Engineer: The starting design is a nanobody against UPF0102 protein F8C82_14500 from Flavobacteriia, with both chains numbered sequentially rather than by an antibody scheme.

The target sequence is: MKNTKQNIGSEGENLAATHLKSLGYEIIGRNLRIKNDELDILAKDGEMLVFVEVKTRVSDTYGVPEDFVNYQKEQHMIRFAENYIFENDWRGESRFDIVAVHYQGRNTVLRHIVDAFYPSA

The starting nanobody is: QVQLQESGGGLVQPGGSLRLSCAASGSISGNLAMGWYRQAPGKQREQVATIAQDGSADYADSVKGRFTISRDNAKNTVYLQMNSLKPEDTAVYYCNAMGLESILWGVWSWGQGTQVTVSS

Predicted starting complex, target first:
């Protein structure tokens, strides 16, 4: 990964990264860039390469977390993954996850959506 | 539901030290990740350090070598030893903890914060 610009992670991304580590994931990188595509967190779950996007909502809004679980395919993540896999000659399995983070008063609700979408053929 | 109480903040001279404590209580189940965040006036709250149940720790670059996070699992308490304090460390320090409801659903609880002021 040569063109990655390390950013100071947002609070939501830090909470998500800590969540993933607590489940035993290895964090490979954060705030990665390849060309014009970005990825919030790149991790491994055992032998599985996991491309993670973090979605955050801040407020007392009554919106339910299920808005975070019906995600459309995200082209920038797919392009990032294709380039990353090619550049690193990754031969194993991979998947796309979403971590939804919702701030509610003095609690922050986190929902990890495994296999949130698949790239189209 | 995890409840958190911070203590140990105060006023200190540059180069000084402080030790923060945060005790977790309430409904504690499974592994509990704990950490310290801080918020200086006019800035976003930022991660300082986190510690897993097994004692493995991560630190923000700005505090590496000066701050040490540790935990006492018997007391469900996390500590932050802050050495070589600088004016830039002035902030409200918040403890947080995550109790998992499931592998896919969790709640991060936050303390009310404790003020640390570093000034000459």
């Amino acid at each position: 990964m040569k063109n990655t610009k390390q950013n100071i992670g947002s609070e939501g991304e830090n909470l998500a990264a800590t969540h993933l580590k607590s489940l035993g994931y290895e964090i490979i990188g954060r705030n990665l860039r390849i060309k014009n595509d970005e990825l919030d967190i790149l991790a491994k779950d055992g032998e599985m390469l996991v491309f993670v996007e973090v979605k955050t909502r801040v407020s007392d809004t009554y919106g339910v977390p299920e808005d975070f679980v019906n995600y459309q395919k995200e082209q920038h993540m797919i392009r990032f993954a294709e380039n990353y896999i090619f550049e690193n000659d990754w031969r194993g399995e991979s998947r796309f996850d979403i971590v939804a983070v919702h701030y509610q008063g003095r609690n922050t609700v986190l929902r990890h959506i495994v296999d949130a979408f698949y790239p189209s053929a | 539901q995890v409840q958190l109480q911070e203590s140990g903040g105060g006023l200190v001279q540059p180069g000084g030290s402080l030790r923060l404590s945060c005790a977790a209580s309430g409904s504690i189940s499974g592994n509990l990740a704990m950490g310290w965040y801080r918020q200086a006036p006019g800035k976003q709250r930022e991660q300082v350090a986190t510690i897993a149940q097994d004692g493995s720790a991560d630190y923000a670059d700005s505090v590496k070598g000066r701050f040490t996070i540790s935990r006492d699992n018997a007391k469900n308490t996390v500590y932050l030893q802050m050495n070589s304090l600088k004016p830039e460390d002035t902030a409200v320090y918040y403890c947080n903890a995550m109790g998992l409801e499931s592998i896919l659903w969790g709640v991060w609880s936050w303390g009310q914060g404790t003020q640390v002021t570093v000034s000459s």

How does it sit?

Analyst: Every structure and effect described here comes from computational prediction, not measurement. The nanobody covers a target helix and the neighbouring strand. Its CDR3 runs along that strand, with binder L104, G106 and W108 making backbone hydrogen bonds to target H112, L110 and T108. Framework W110 continues the pattern with target R106.

On the helix, binder W108 packs against target L15 and T18, and binder M98 against H19. Framework Y37, R45 and Q47 meet target E11 and N14, while D58 in CDR2 forms a salt bridge with target K21.

Engineer: The first variant combines D58G in CDR2 with V107L in CDR3. What happens?

Analyst: It underperforms the starting design in silico by a wide margin. Binder D58 pairs with target K21 and binder V107 rests on target N107, but the variant has no reliable placement. Glycine removes the charge and leucine changes the side chain's shape, so either could be responsible.

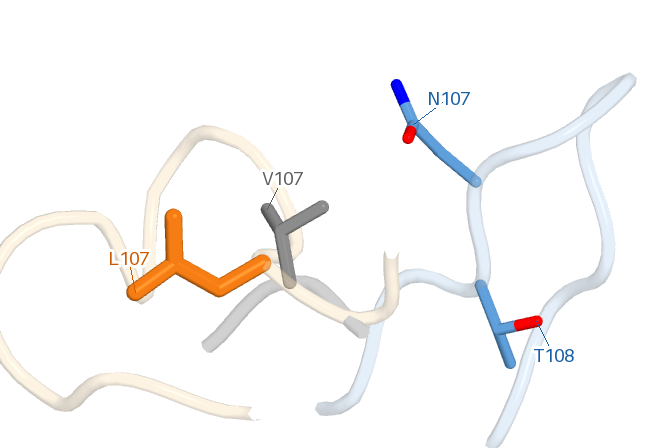
V107L overlaid on the earlier pose near target N107 and T108, with the old side chain gray, the new one orange and target residues blue. Each close-up shows one of several predicted models, with close polar atoms joined by dashes; a bond that most other predictions lack is treated as absent in the text.

Engineer: What about W108S in CDR3?

Analyst: This variant heavily underperforms in silico. The tryptophan lies against target L15, T18 and L110, bridging helix and strand, and with serine the complex becomes uncertain. A small polar side chain probably leaves that largely hydrophobic patch uncovered.

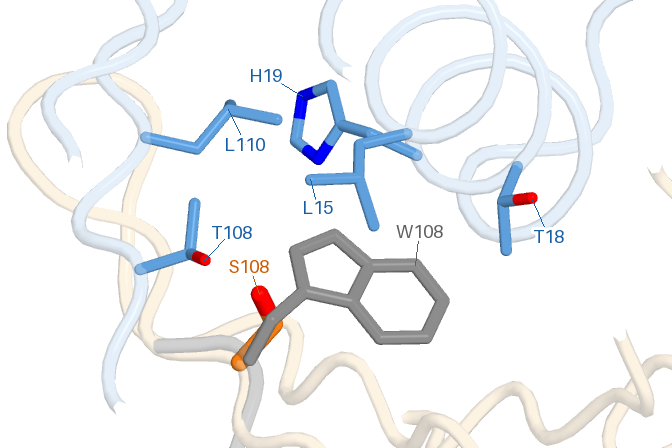
W108S with target L15, T18, H19, T108 and L110.

Engineer: How does G106V, also in CDR3, fare?

Analyst: In silico it underperforms severely. The glycine hydrogen-bonds to target L110 through its backbone, whereas valine yields no dependable pose. Its branched side chain may crowd the place where the two backbones meet.

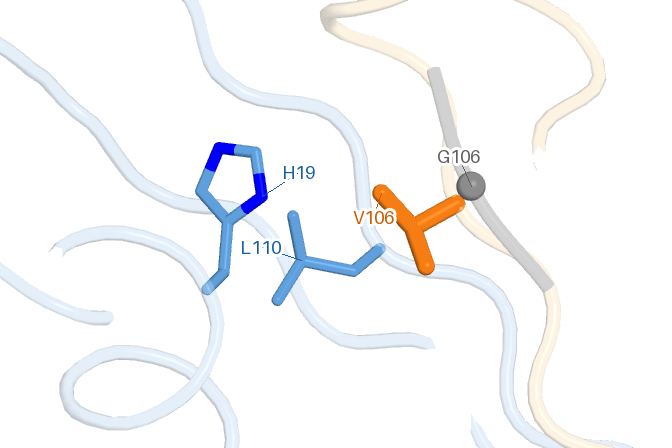
G106V with target H19 and L110.

Engineer: And G106L at the same position?

Analyst: Leucine also underperforms by a large margin in silico. The model cannot settle on a complex, leaving the backbone bond to target L110 in doubt. Leucine branches farther out than valine, so moving the branch apparently does not make a bulky hydrophobic group acceptable.

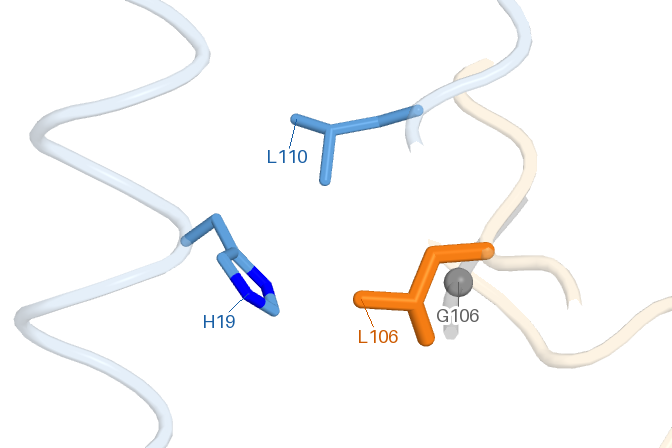
G106L beside target H19 and L110.

Engineer: Next door in CDR3, what does W105Y do?

Analyst: It sharply underperforms in silico. The tryptophan packs against target V109 and R111, while the tyrosine variant cannot be placed with confidence. The old contacts do not explain why one aromatic ring in place of another costs so much.

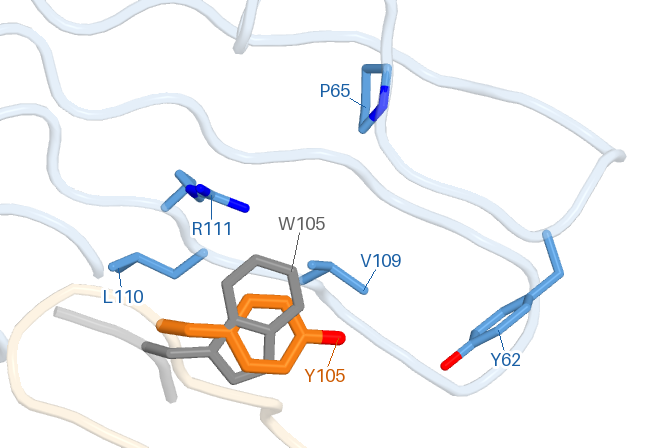
W105Y with target Y62, P65, V109, L110 and R111.

Engineer: What comes of N96M, at the base of CDR3?

Analyst: The variant underperforms in silico, again by a lot. The asparagine only grazes target L15, and methionine leaves the pose unresolved. So light a contact says little, though the longer chain might disturb the loop's base.

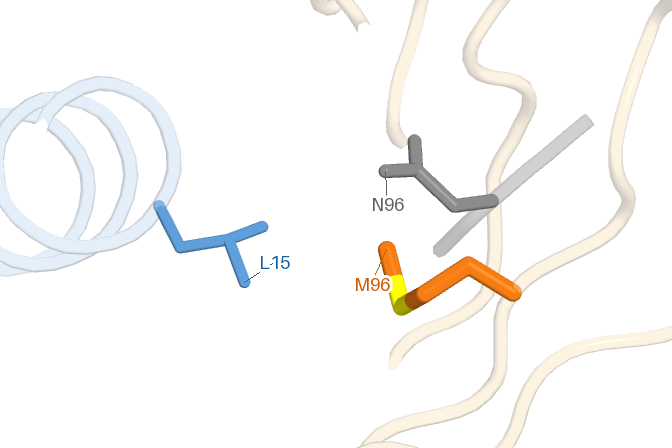
N96M near target L15.

Engineer: Back in CDR2, how does D58E compare?

Analyst: It is about level with the starting design in silico. Glutamate keeps the salt bridge to target K21 and adds packing against that lysine, while binder Y37 loses its packing on target N14. Either acid seems to serve, and D58 stays.

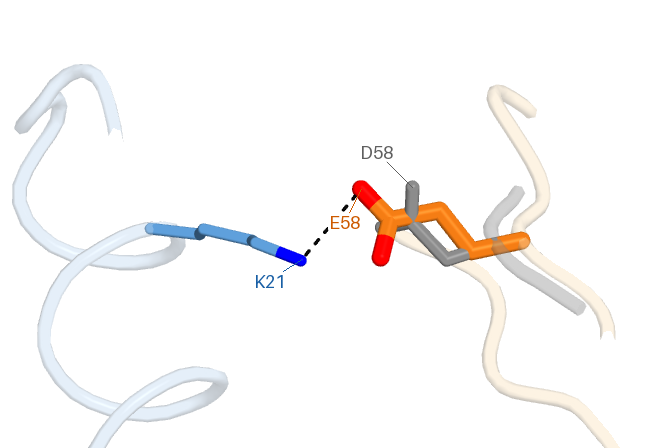
D58E with target K21.

Engineer: What about A33N in CDR1?

Analyst: That replacement underperforms markedly in silico. Alanine just brushes target T18, and asparagine gives no trustworthy arrangement. There may be too little room for a larger polar group, although the contacts cannot establish that.

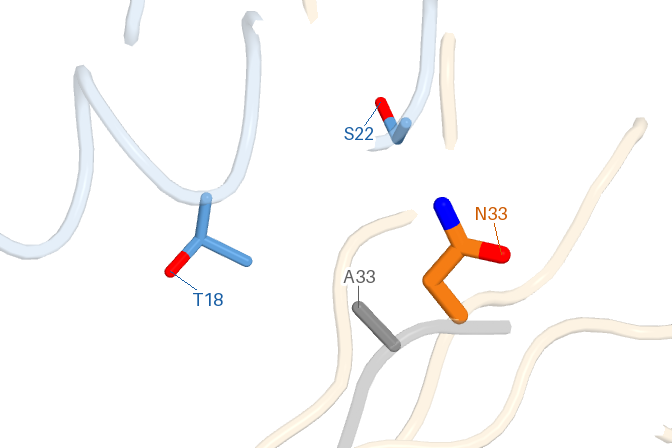
A33N near target T18 and S22.

Engineer: How does G106S in CDR3 turn out?

Analyst: It outperforms the starting design in silico and becomes the working design. Serine retains the backbone bond to target L110 and adds a hydrogen bond to target H19. Binder W110 also gains packing on target N107. The likely explanation is that serine fits where valine and leucine do not, and offers the histidine a polar partner.

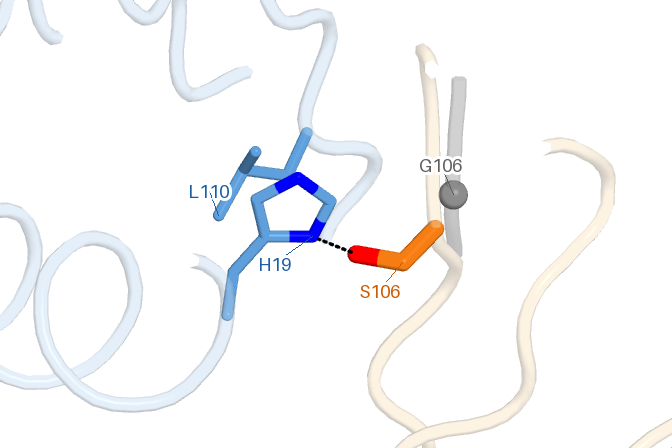
G106S with target H19 and L110.

Engineer: On that background, what does M98S in CDR3 do?

Analyst: It underperforms the working design in silico by a long way. Methionine packs on target H19, and with serine no convincing pose emerges. The short side chain presumably cannot provide the same cover over the helix.

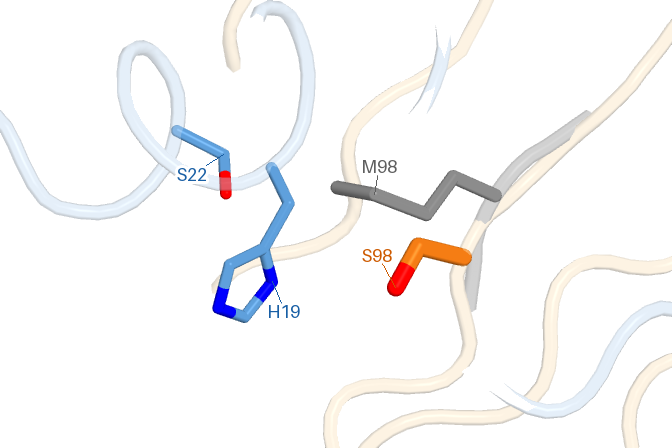
M98S near target H19 and S22.

Engineer: And changing the new serine, with S106T?

Analyst: Threonine underperforms serine in silico. The backbone bond to target L110 survives, but the hydrogen bond to target H19 gives way to packing alone. The extra methyl group may turn the hydroxyl away, consistent with a cramped site. S106 is kept.

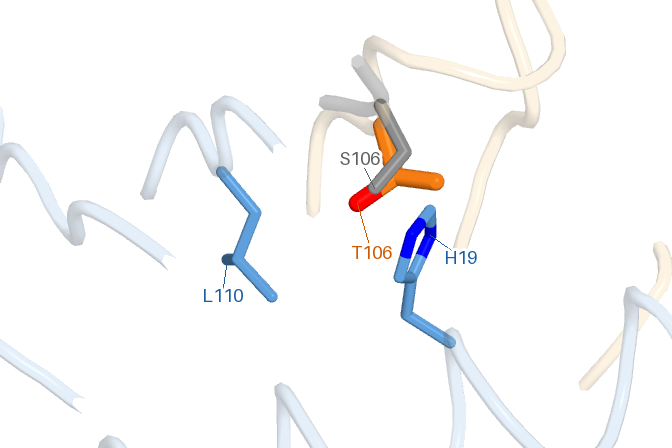
S106T with target H19 and L110.

Engineer: What is the effect of L104A in CDR3?

Analyst: The variant roughly matches the working design in silico. Here leucine's only steady contact is a backbone hydrogen bond to target H112, which alanine makes too. The side chain appears to add little, and the replacement is not adopted.

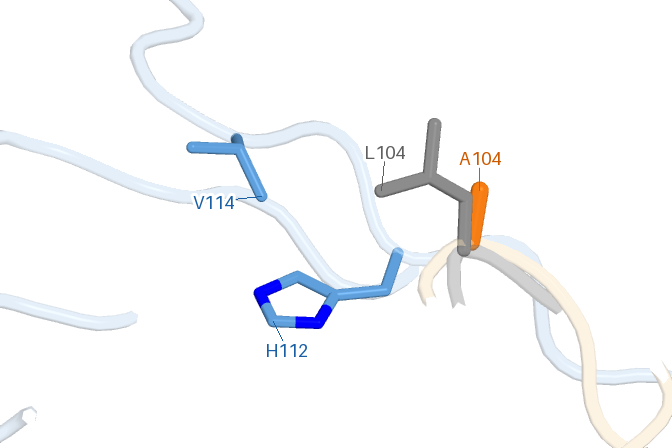
L104A near target H112 and V114.

Engineer: How about W108F in CDR3?

Analyst: Phenylalanine outperforms tryptophan in silico, so the working design now carries S106 and F108. In the preceding design, tryptophan packs on target L15 and T18 but no longer on L110. Phenylalanine reaches all three and keeps the backbone bond to target T108, while binder M98 gains packing on T18. The smaller ring may fit better between helix and strand, while still supplying the hydrophobic surface that serine lacks.

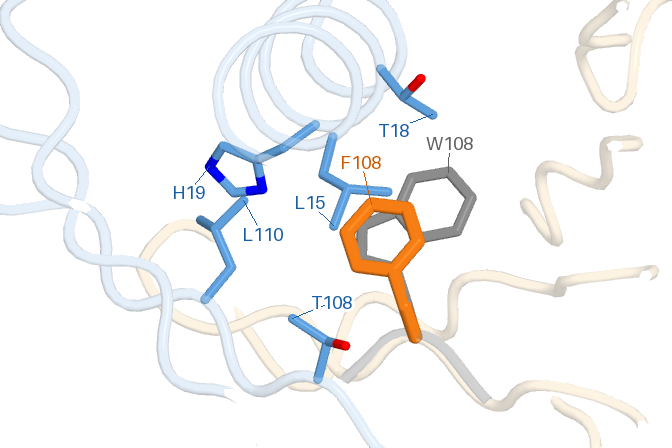
W108F with target L15, T18, H19, T108 and L110.

Engineer: What happens when D58I in CDR2 comes together with F108L?

Analyst: The pair underperforms drastically in silico, and the complex is left uncertain. Isoleucine cannot form the salt bridge to target K21, and leucine lacks the flat ring that covers target L15, T18 and L110. Both are plausible costs, but this variant cannot separate them.

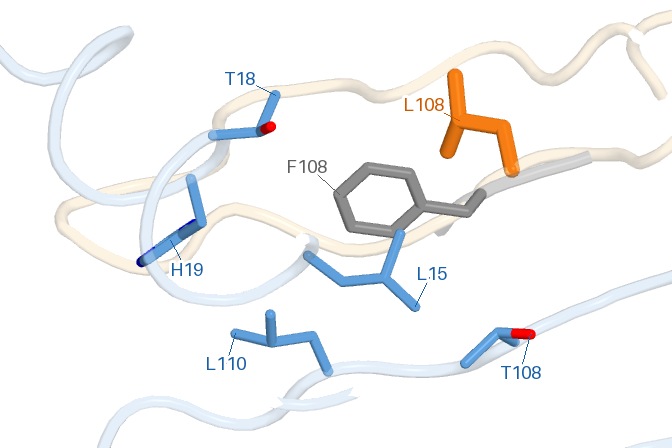
F108L overlaid on the earlier pose, with target L15, T18, H19, T108 and L110.

Engineer: What about I103P with W105E, both in CDR3?

Analyst: Together they outperform the working design in silico, and both are carried forward. Isoleucine packs on target L23, whereas proline only skims target H19, L23 and H112. Glutamate keeps tryptophan's packing on target V109 but loses that on R111, and binder L104 regains packing on target H112.

Proline may stiffen the loop favorably. Glutamate could suit the positive charge of target R111, but no salt bridge appears. Neither replacement is tested alone, so neither can take the credit, and the contrast with tyrosine at binder position 105 remains unexplained.

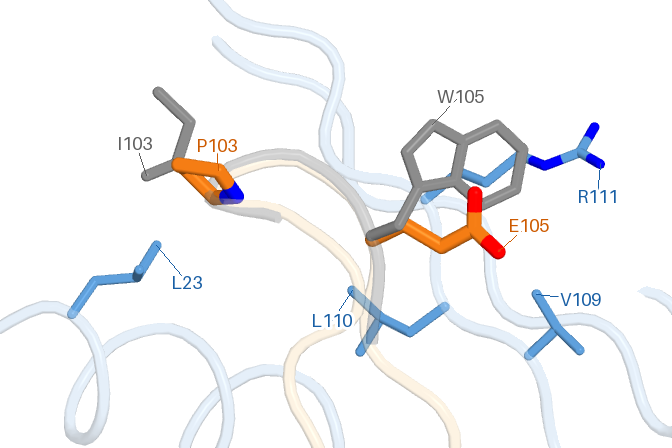
I103P and W105E with target L23, V109, L110 and R111.

Engineer: How does L104A fare in this altered loop?

Analyst: In silico, it is on a par with the working design. Alanine gives up leucine's packing on target H112 but preserves the backbone bond, which suggests the packing is dispensable. L104 remains.

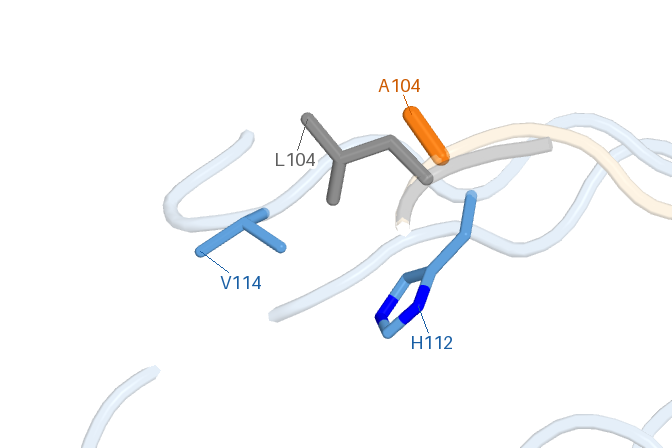
L104A in the altered loop, with target H112 and V114.

Engineer: And L104A combined with G30S in CDR1?

Analyst: That also makes no appreciable difference in silico. Neither glycine nor serine at binder position 30 has a steady contact with the target, and alanine again keeps only the backbone bond to target H112. Neither replacement is retained.

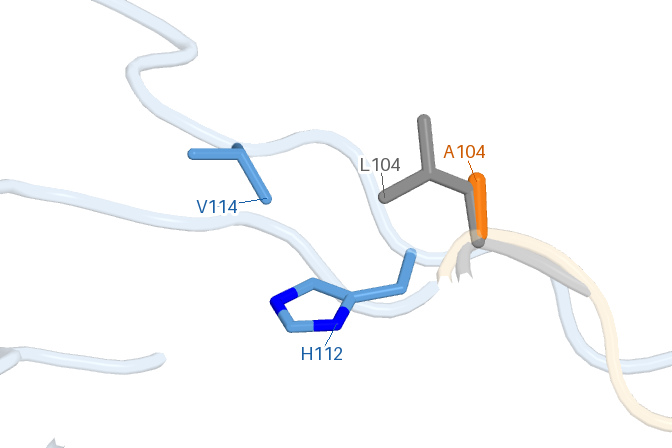
L104A from the variant that also carries G30S, with target H112 and V114.

Engineer: Which design is best overall?

Analyst: The one carrying I103P, W105E, G106S and W108F. It outperforms the starting design in silico by a large margin and has a confidently predicted interface, though whether it really binds is unknown.

Its sequence is: QVQLQESGGGLVQPGGSLRLSCAASGSISGNLAMGWYRQAPGKQREQVATIAQDGSADYADSVKGRFTISRDNAKNTVYLQMNSLKPEDTAVYYCNAMGLESPLESVFSWGQGTQVTVSS

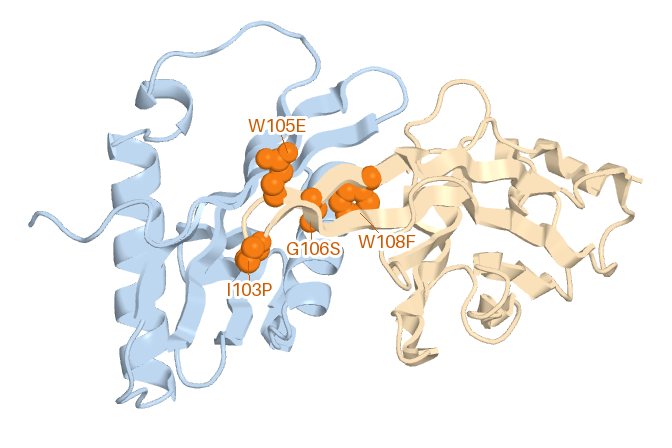
The whole final complex, with the target pale blue, the binder pale orange and side chains that differ from the start as orange spheres.

Engineer: So what does this target want from a binder?

Analyst: The predictions favor a CDR3 that pairs with the target strand while its side chains cover the adjacent helix. Backbone bonds from binder positions 104, 106, 108 and 110 to target H112, L110, T108 and R106 hold that alignment.

Binder position 106 does best with a small hydrogen-bonding partner for target H19, with serine ahead of both glycine and threonine. Position 108 favors an aromatic ring over target L15, T18 and L110, preferably phenylalanine. Methionine suits binder position 98, against target T18 and H19, and either acid at 58 can pair with target K21. Binder P103 and E105 are supported only as a pair, while 104 accepts leucine or alanine. Framework Y37, R45, Q47 and W110 collectively cover target E11, N14 and L15, though no variant tests their importance.

The predictions argue against valine or leucine at binder position 106, serine at 98 or 108, and the replacements W105Y, N96M and A33N. Removing the acid at 58 also deserves caution, although it is only ever removed alongside another change.